The binder covered a mixed surface on the N-terminal Rossmann domain of yeast mitochondrial ketol-acid reductoisomerase (KARI). Nonpolar side chains from neighbouring helices formed part of this surface, with acidic residues alongside and loops bearing arginine, lysine and histidine at its edges. All structures and binding outcomes described here were computed, and none was measured by experiment.

Target sequence: VETVYERADWPREKLLDYFKNDTFALIGYGSQGYGQGLNLRDNGLNVIIGVRKDGASWKAAIEDGWVPGKNLFTVEDAIKRGSYVMNLLSDAAQSETWPAIKPLLTKGKTLYFSHGFSPVFKDLTHVEPPKDLDVILVAPKGSGRTVRSLFKEGRGINSSYAVWNDVTGKAHEKAQALAVAIGSGYVYQT

Starting binder, 89 residues: MTLEEKVKKLSLDQQKDVMKMALKAFFSPPSDKEGADRFNEGYKDFSDEEIKESFERQAEGVFNDKDGEYADIITEEEFEEAVDKALNK

Backbone model:
Amino acid sequence: VETVYERADWPREKLLDYFKNDTFALIGYGSQGYGQGLNLRDNGLNVIIGVRKDGASWKAAIEDGWVPGKNLFTVEDAIKRGSYVMNLLSDAAQSETWPAIKPLLTKGKTLYFSHGFSPVFKDLTHVEPPKDLDVILVAPKGSGRTVRSLFKEGRGINSSYAVWNDVTGKAHEKAQALAVAIGSGYVYQT
Amino acid sequence: MTLEEKVKKLSLDQQKDVMKMALKAFFSPPSDKEGADRFNEGYKDFSDEEIKESFERQAEGVFNDKDGEYADIITEEEFEEAVDKALNK
């Protein structure tokens, strides 16, 4: 029997208080980075984008109002600044960059995925999540475009969440809150 | 020679050089040394076979990048430049 959480369980004021000392570093500005990033920003949360400098995603982020040096950074700078590291790169990019990203995930950070190589596929690519950090998944049931459009309409996409590692005892609550923060309407644990 | 033919001629050490350049592109660091440091730290426990497999997936990502998402790591133009540099080293 699924536990169902709702957007109403996390009004904006509660999200802002809960995450008041957090920075969300979104790595990648494709479909999910676009949708989740703009929703986090509209909620007034401290969100930054991390992508390769001067590439297509960097230029797309600038077009969407992200400002270099303020909330648009290189991948490394974003990871260092973030208390949540949200790896929203494509599946191929996630697996190929993981060996270089993993050493940057210092004590106290929370690692977040929405899709990709996840622990289920770990043995193929040296892509095991770290065992000393909270690792959570929030998977919207639609594209990043739909994540964004429903949020702007005052609605929310349905999302599932999972906890892959919980070293703090708070990973479930973090996942539920963050699922709402990115624009989910109903949130199911799987 | 086509890019695919060039890729087939790379030694393991040359494949590592291309992978270091991809990490440099991805992280946008100020120097080749910083890119090499990321490679050395991240891949320190990989076998030669695992490195070859990782390079092969990188090449496949570049060749099959229909949606432009792999350009978040390295573009085809940058990849070919790195391959040419590695072959001329």

In the starting model, binder F26 and F27 lay against target V75 and its nonpolar neighbours, while binder helices 3, 4 and 5 made further polar and packing contacts. This design served as the first lead, and each trial was built on and compared with the current lead.

In trial 1, the F26L+F46M variant, modelled with the target, appeared to be a much weaker binder. Binder F26 in helix 2 had packed against target V75, L89, T97 and I101, whereas leucine reached only V75 and T97. Loop residue F46 had rested on target P99 and H126, but methionine merely grazed P99. Binder S28 and E50 also lost their hydrogen bonds. Reduced aromatic packing was a likely cause, although the two mutations were not separated.

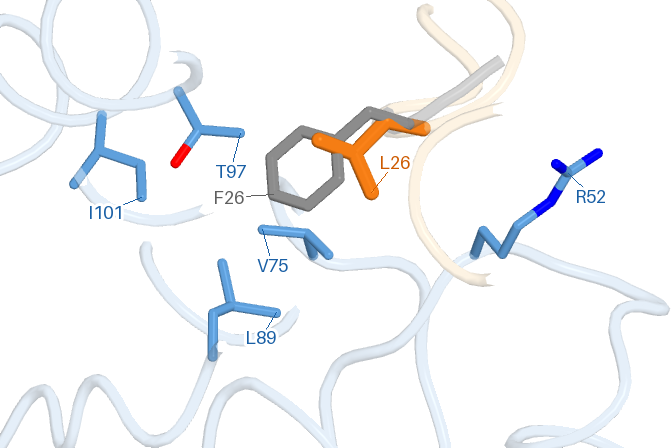
F26L with target R52, V75, L89, T97 and I101, with the old side chain in gray, the new one in orange and target residues in blue. Each close-up shows one of several predicted models, with close polar atoms joined by dashes; the text follows the consensus of the predictions, so the two can differ.

According to the prediction for trial 2, A25S+F26R made the binder far worse at holding the target. No reliable complex was obtained, so new contacts could not be assigned. Binder A25 had only brushed target R52, while F26 had occupied a largely nonpolar site. Burying a charged arginine there would probably be costly, but a contribution from the serine could not be excluded.

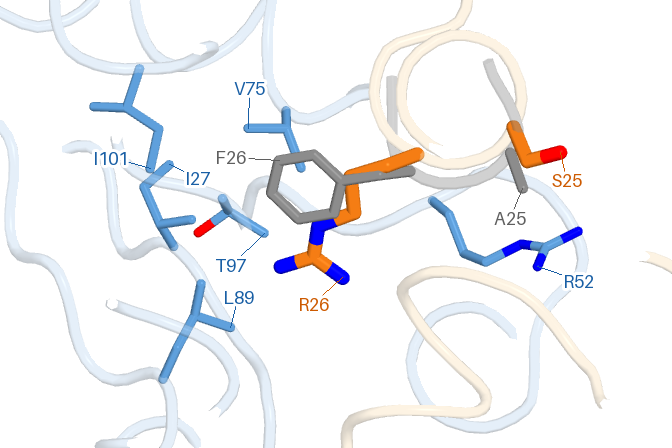
A25S+F26R with target I27, R52, V75, L89, T97 and I101.

For E50W in trial 3, predicted binding was down. The glutamate in binder helix 4 had hydrogen-bonded to target H126, whereas tryptophan made only marginal contact with target S95. Binder Y70 gained a hydrogen bond to target E96, but binder R57 lost its salt bridge to that residue. The bulky ring apparently gave up a polar contact without finding a surface to cover.

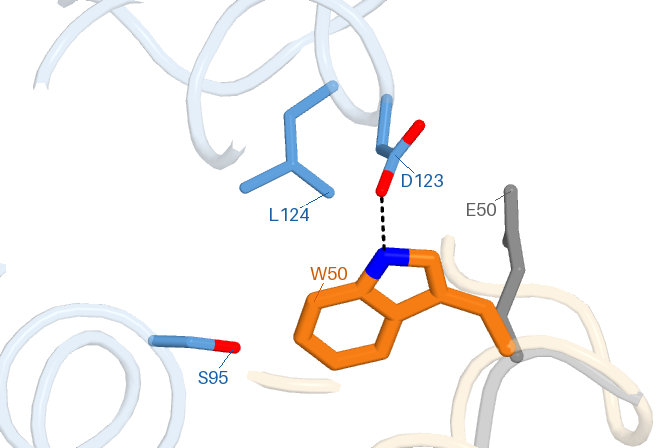
E50W with target S95, D123 and L124, with the old binder laid onto the new pose.

The Q58F+G61A variant of trial 4 was modelled as a stronger binder and became the current lead. Both positions lay in helix 4. Residue 58 grazed target E96 before and after, and A61 came lightly against target A92, where glycine had made no stable contact. Binder Y70 gained packing on target A93, and binder R38 no longer sat near the like-charged target K80. Alanine may have steadied the helix, but these small changes did not clearly explain the gain.

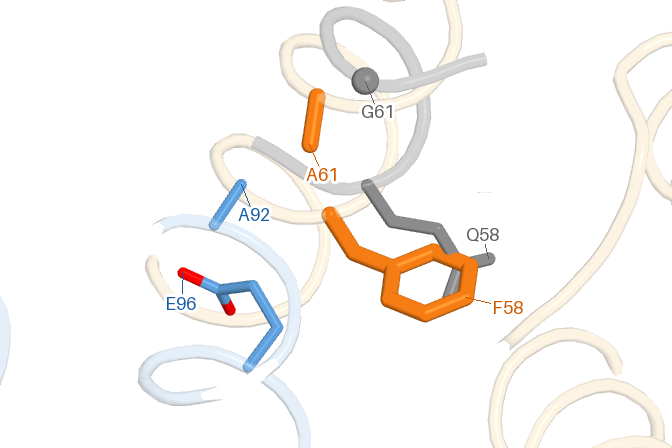
Q58F+G61A with target A92 and E96.

In trial 5, S28N+D72A was predicted to leave the binder much less able to hold the target, and the model settled on no dependable pose. In the lead, loop residue S28 had hydrogen-bonded to the backbone of target K53 and packed against target T74. D72 in binder helix 5 had hydrogen-bonded to target S57. Alanine cannot make that side-chain bond, and asparagine may have been too long to replace serine, so either could have contributed.

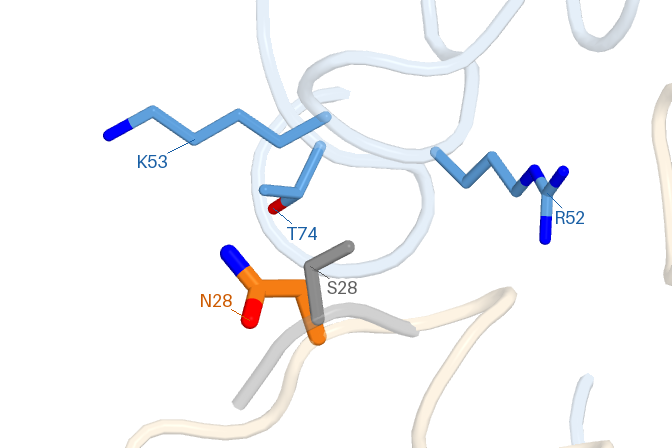
S28N with target R52, K53 and T74.

Computed binding fell with F27L in trial 6. The phenylalanine in binder helix 2 had contacted target V75, E76, A100, I101 and L104, and leucine fell short of I101 and L104. Binder S28 and Y43 lost their hydrogen bonds to the target backbone, and binder F46 left target P99. This single mutation suggested that nonpolar character alone was insufficient and that the ring's reach helped to seat the surrounding interface.

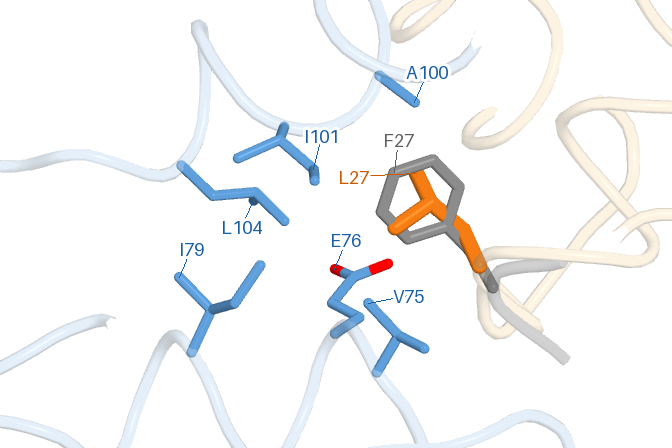
F27L with target V75, E76, I79, A100, I101 and L104.

Modelling of L23E+F26Y+S54G in trial 7 indicated a far weaker binder, with no trustworthy placement on the target. Binder L23 had packed on target A100, and S54 had lightly touched target E96. The mutations put a charge at a nonpolar contact, a hydroxyl on the ring at position 26 and a flexible glycine in helix 4. Each was a plausible liability, and none was isolated.

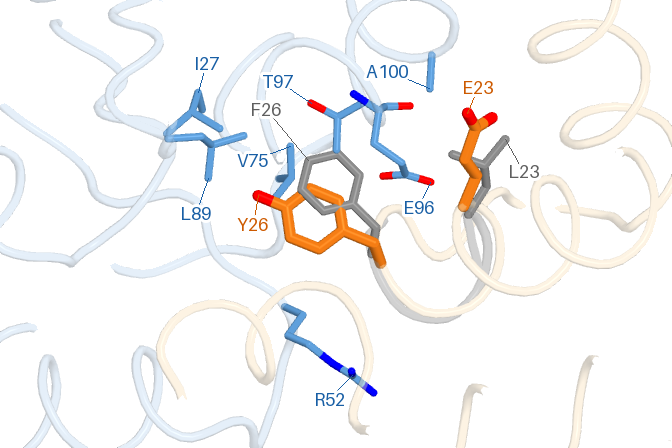
L23E+F26Y with target I27, R52, V75, L89, E96, T97 and A100.

The prediction for S28R in trial 8 was a much poorer hold on the target. The serine's hydrogen bond to the target K53 backbone and its packing on T74 disappeared, and the arginine lay near target R52. Binder R38 also returned to the vicinity of target K80. A long, positive side chain seemed ill suited to this basic loop, where a short hydroxyl had reached the backbone.

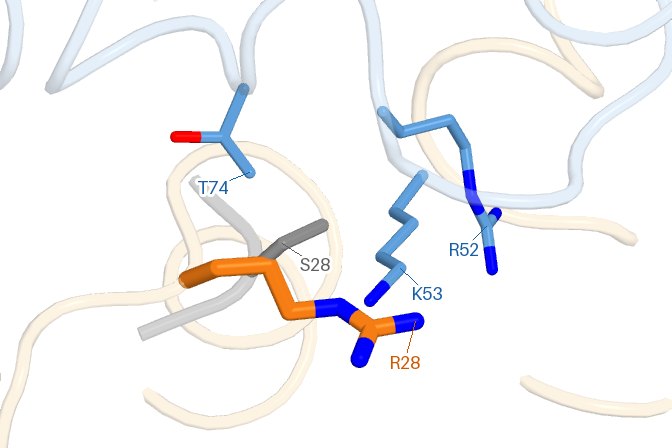
S28R with target R52, K53 and T74.

With F27Y in trial 9, predicted binding dropped sharply. Tyrosine kept contact with target E76 and A100 but lost V75, I101 and L104, and the bonds from binder S28 and Y43 to the target backbone were again absent. The added hydroxyl probably kept the ring from entering the nonpolar site. Together with F27L, this pointed to a close fit for phenylalanine in both shape and polarity.

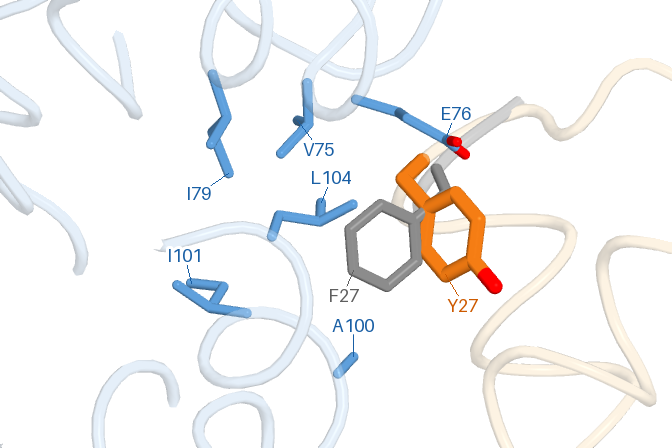
F27Y with target V75, E76, I79, A100, I101 and L104.

In trial 10, the modelled F26L+E41A+R57A variant appeared to bind far more weakly. Leucine again failed to reach target L89 and I101. Shortening E41 in binder helix 3 removed its packing on target P103, and shortening R57 in helix 4 removed a salt bridge to target E96 and packing on L124. New packing of binder F58 on target E96 evidently did not compensate, and the loss could not be apportioned among the mutations.

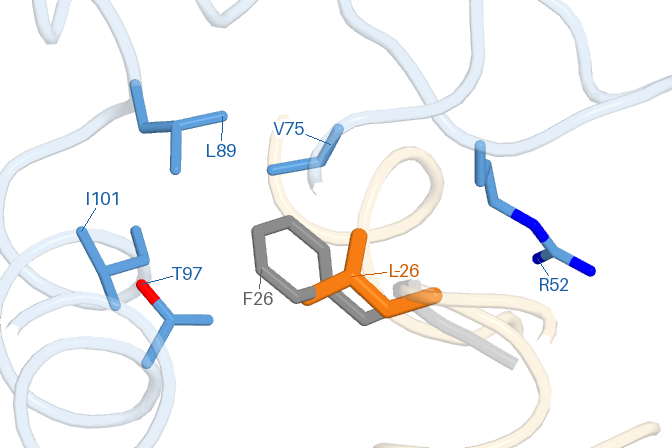
F26L with target R52, V75, L89, T97 and I101.

According to the model in trial 11, D45L+E69S+I74Y greatly weakened the binder's hold, leaving no credible pose. In the lead, the backbone of binder loop residue D45 had hydrogen-bonded to target H126, binder E69 had packed on target S90, and binder I74 had skimmed target R52. These modest contacts did not account for so large an effect, and altered loop conformations were only one possibility.

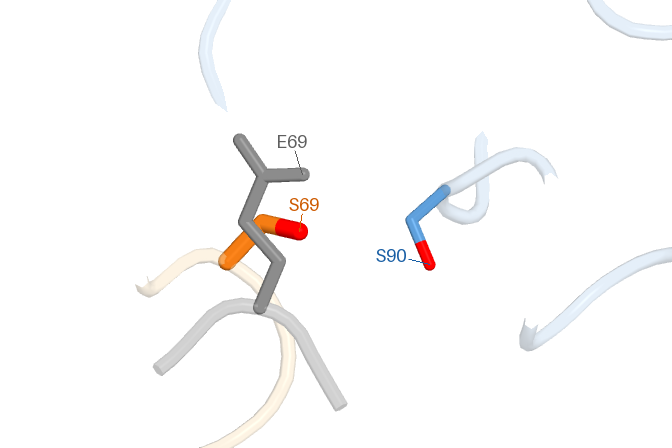
E69S with target S90, with the variant laid onto the earlier design's pose.

For F27Q+F58W in trial 12, computed binding was far lower. Glutamine made only glancing contact with target T74 and E76, leaving the nonpolar site unfilled, and neighbouring binder F26 lost target L89 and I101. Tryptophan improved on the light contact of F58, packing against target E96 and hydrogen-bonding to its backbone. The result was consistent with the other substitutions at position 27, although the effect of W58 alone remained unknown.

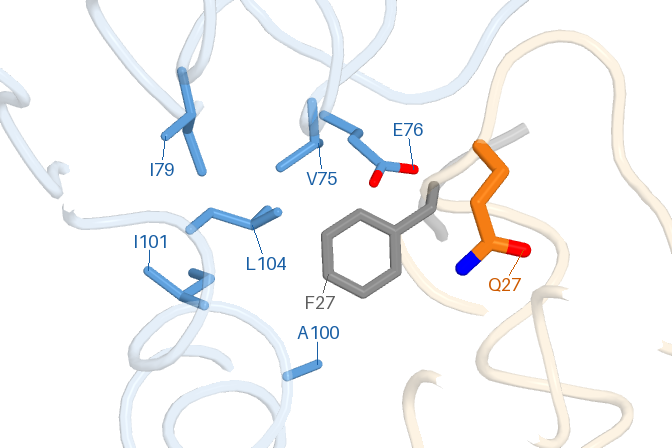
F27Q with target V75, E76, I79, A100, I101 and L104.

The I73V variant of trial 13 was modelled as a stronger binder and became the current lead. In binder helix 5, valine retained the packing on target A93 and T97 and the backbone hydrogen bond to target R52. Nearby, binder Y70 gained contact with target E96 and binder D72 with target L89, although binder F27 lost I101. Removing one methyl group may have let this helix settle closer to the target.

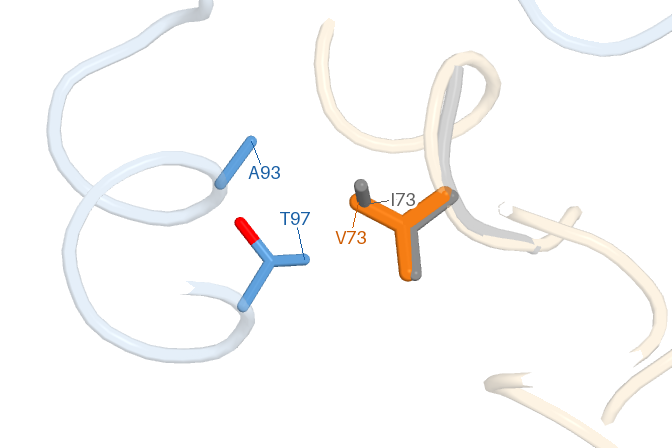
I73V with target A93 and T97.

By the prediction for trial 14, D72E made the binder about equally able to hold the target, and it was not kept. The longer acid still packed on target L89 and added A93, but it exchanged the hydrogen bond to target S57 for bonds to the side chain and backbone of target S90. These alternative polar contacts appeared roughly equivalent.

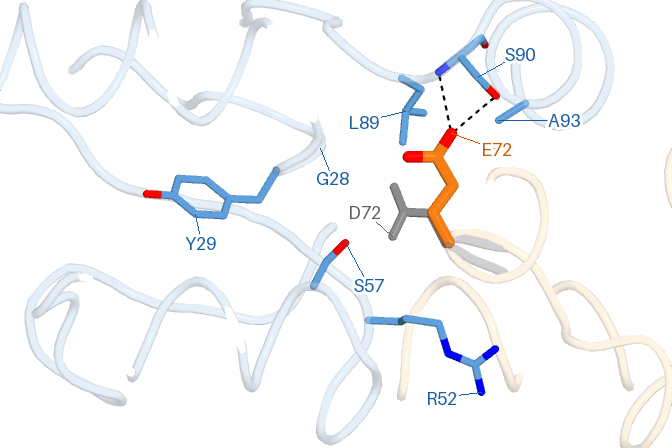
D72E with target G28, Y29, R52, S57, L89, S90 and A93.

Predicted binding rose with R38Y+S54A+F58Q in trial 15, and this variant became the current lead. R38 in binder helix 3 had by then only skirted target E76, A100 and L104, whereas tyrosine both packed against E76 and hydrogen-bonded to it. Binder K33 also gained a salt bridge to target E76. Positions 54 and 58 kept their contacts with target E96, so restoring glutamine 58 preserved that packing. Fuller engagement of E76 was a plausible explanation, though no mutation was tested alone.

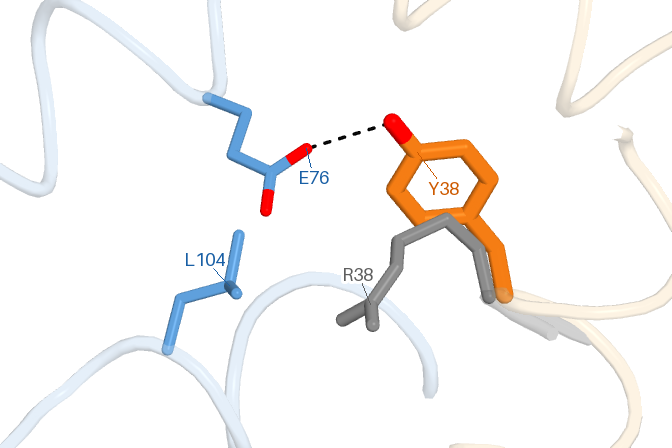
R38Y with target E76 and L104.

In trial 16, S28G+G42N+V73Y gave a variant modelled as a much weaker binder. Glycine 28 lost the serine's hydrogen bond and packing with target K53. N42 in helix 3 packed on target P99, which glycine had only grazed, and Y73 added contact with target E96 while keeping A93 and T97. However, binder F26 lost target I101, and F27 shifted from E76 and L104 toward T97 and I101. The missing serine or the added bulk may have displaced both rings.

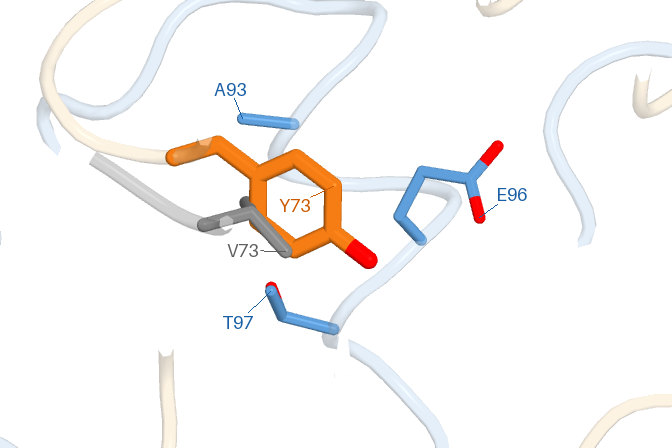
V73Y with target A93, E96 and T97.

According to the prediction for trial 17, K33R+Y38L+D72E made the binder much worse at holding the target. Arginine in the binder loop preserved the salt bridge to target E76 and, like lysine, lay near target K80. E72 again left target S57 for the S90 backbone. Leucine 38 lost the tyrosine's hydrogen bond and packing with E76 and only brushed target A100. Since D72E alone had been neutral in an earlier lead, Y38L was the likeliest cause, though it was not isolated.

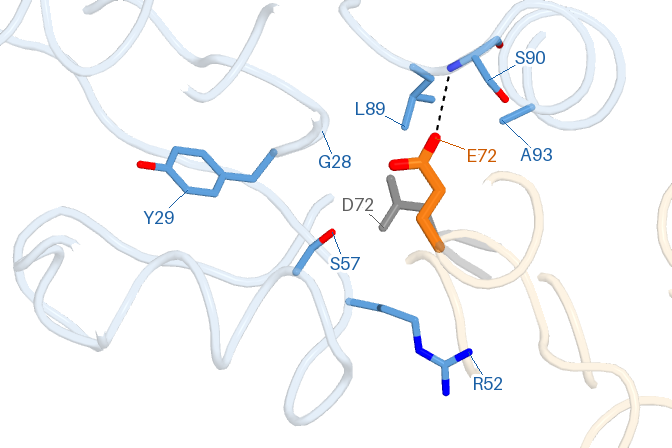
D72E with target G28, Y29, R52, S57, L89, S90 and A93.

The best design overall came from trial 15 and differed from the start by R38Y+S54A+G61A+I73V, with position 58 back at glutamine. It was predicted to bind far better than the starting design, and its interface was modelled with confidence.

Final binder: MTLEEKVKKLSLDQQKDVMKMALKAFFSPPSDKEGADYFNEGYKDFSDEEIKEAFERQAEAVFNDKDGEYADVITEEEFEEAVDKALNK

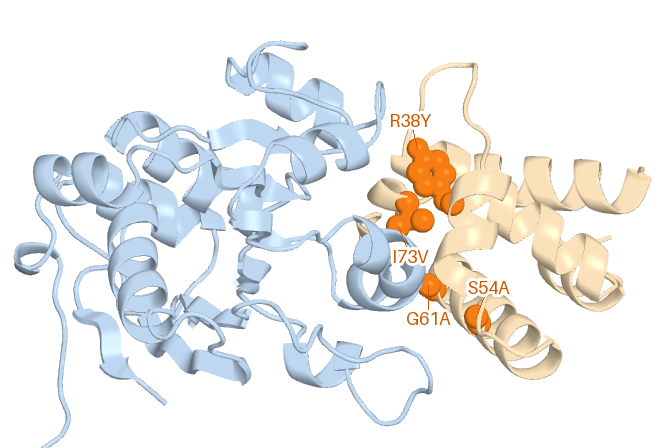
The final complex, with the target in pale blue, the binder in pale orange and side chains that differ from the start as orange spheres.

Overall, the predictions favored phenylalanine at binder positions 26 and 27, covering target V75, L89, T97, A100, I101 and L104. Every variant with a smaller or more polar residue at either position fared worse, although only position 27 was changed alone. Beside these rings, the models favored serine at binder position 28 for bonding to the target K53 backbone, and glutamate at position 50 for bonding to target H126.

At binder position 73, the predictions preferred a compact valine against target A93 and T97, and position 72 accepted either aspartate or glutamate. Tyrosine 38 against target E76 and alanines 54 and 61 in helix 4 had support only in combination with other mutations. The salt bridge from binder R57 and the backbone bond from binder Y43, both to target E96, were present in the best design, and one or both were missing in several weaker variants. The predictions argued against shrinking either phenylalanine or adding polar groups to it, placing positive charge beside target R52, and trading a well-placed hydrogen bond for bulk.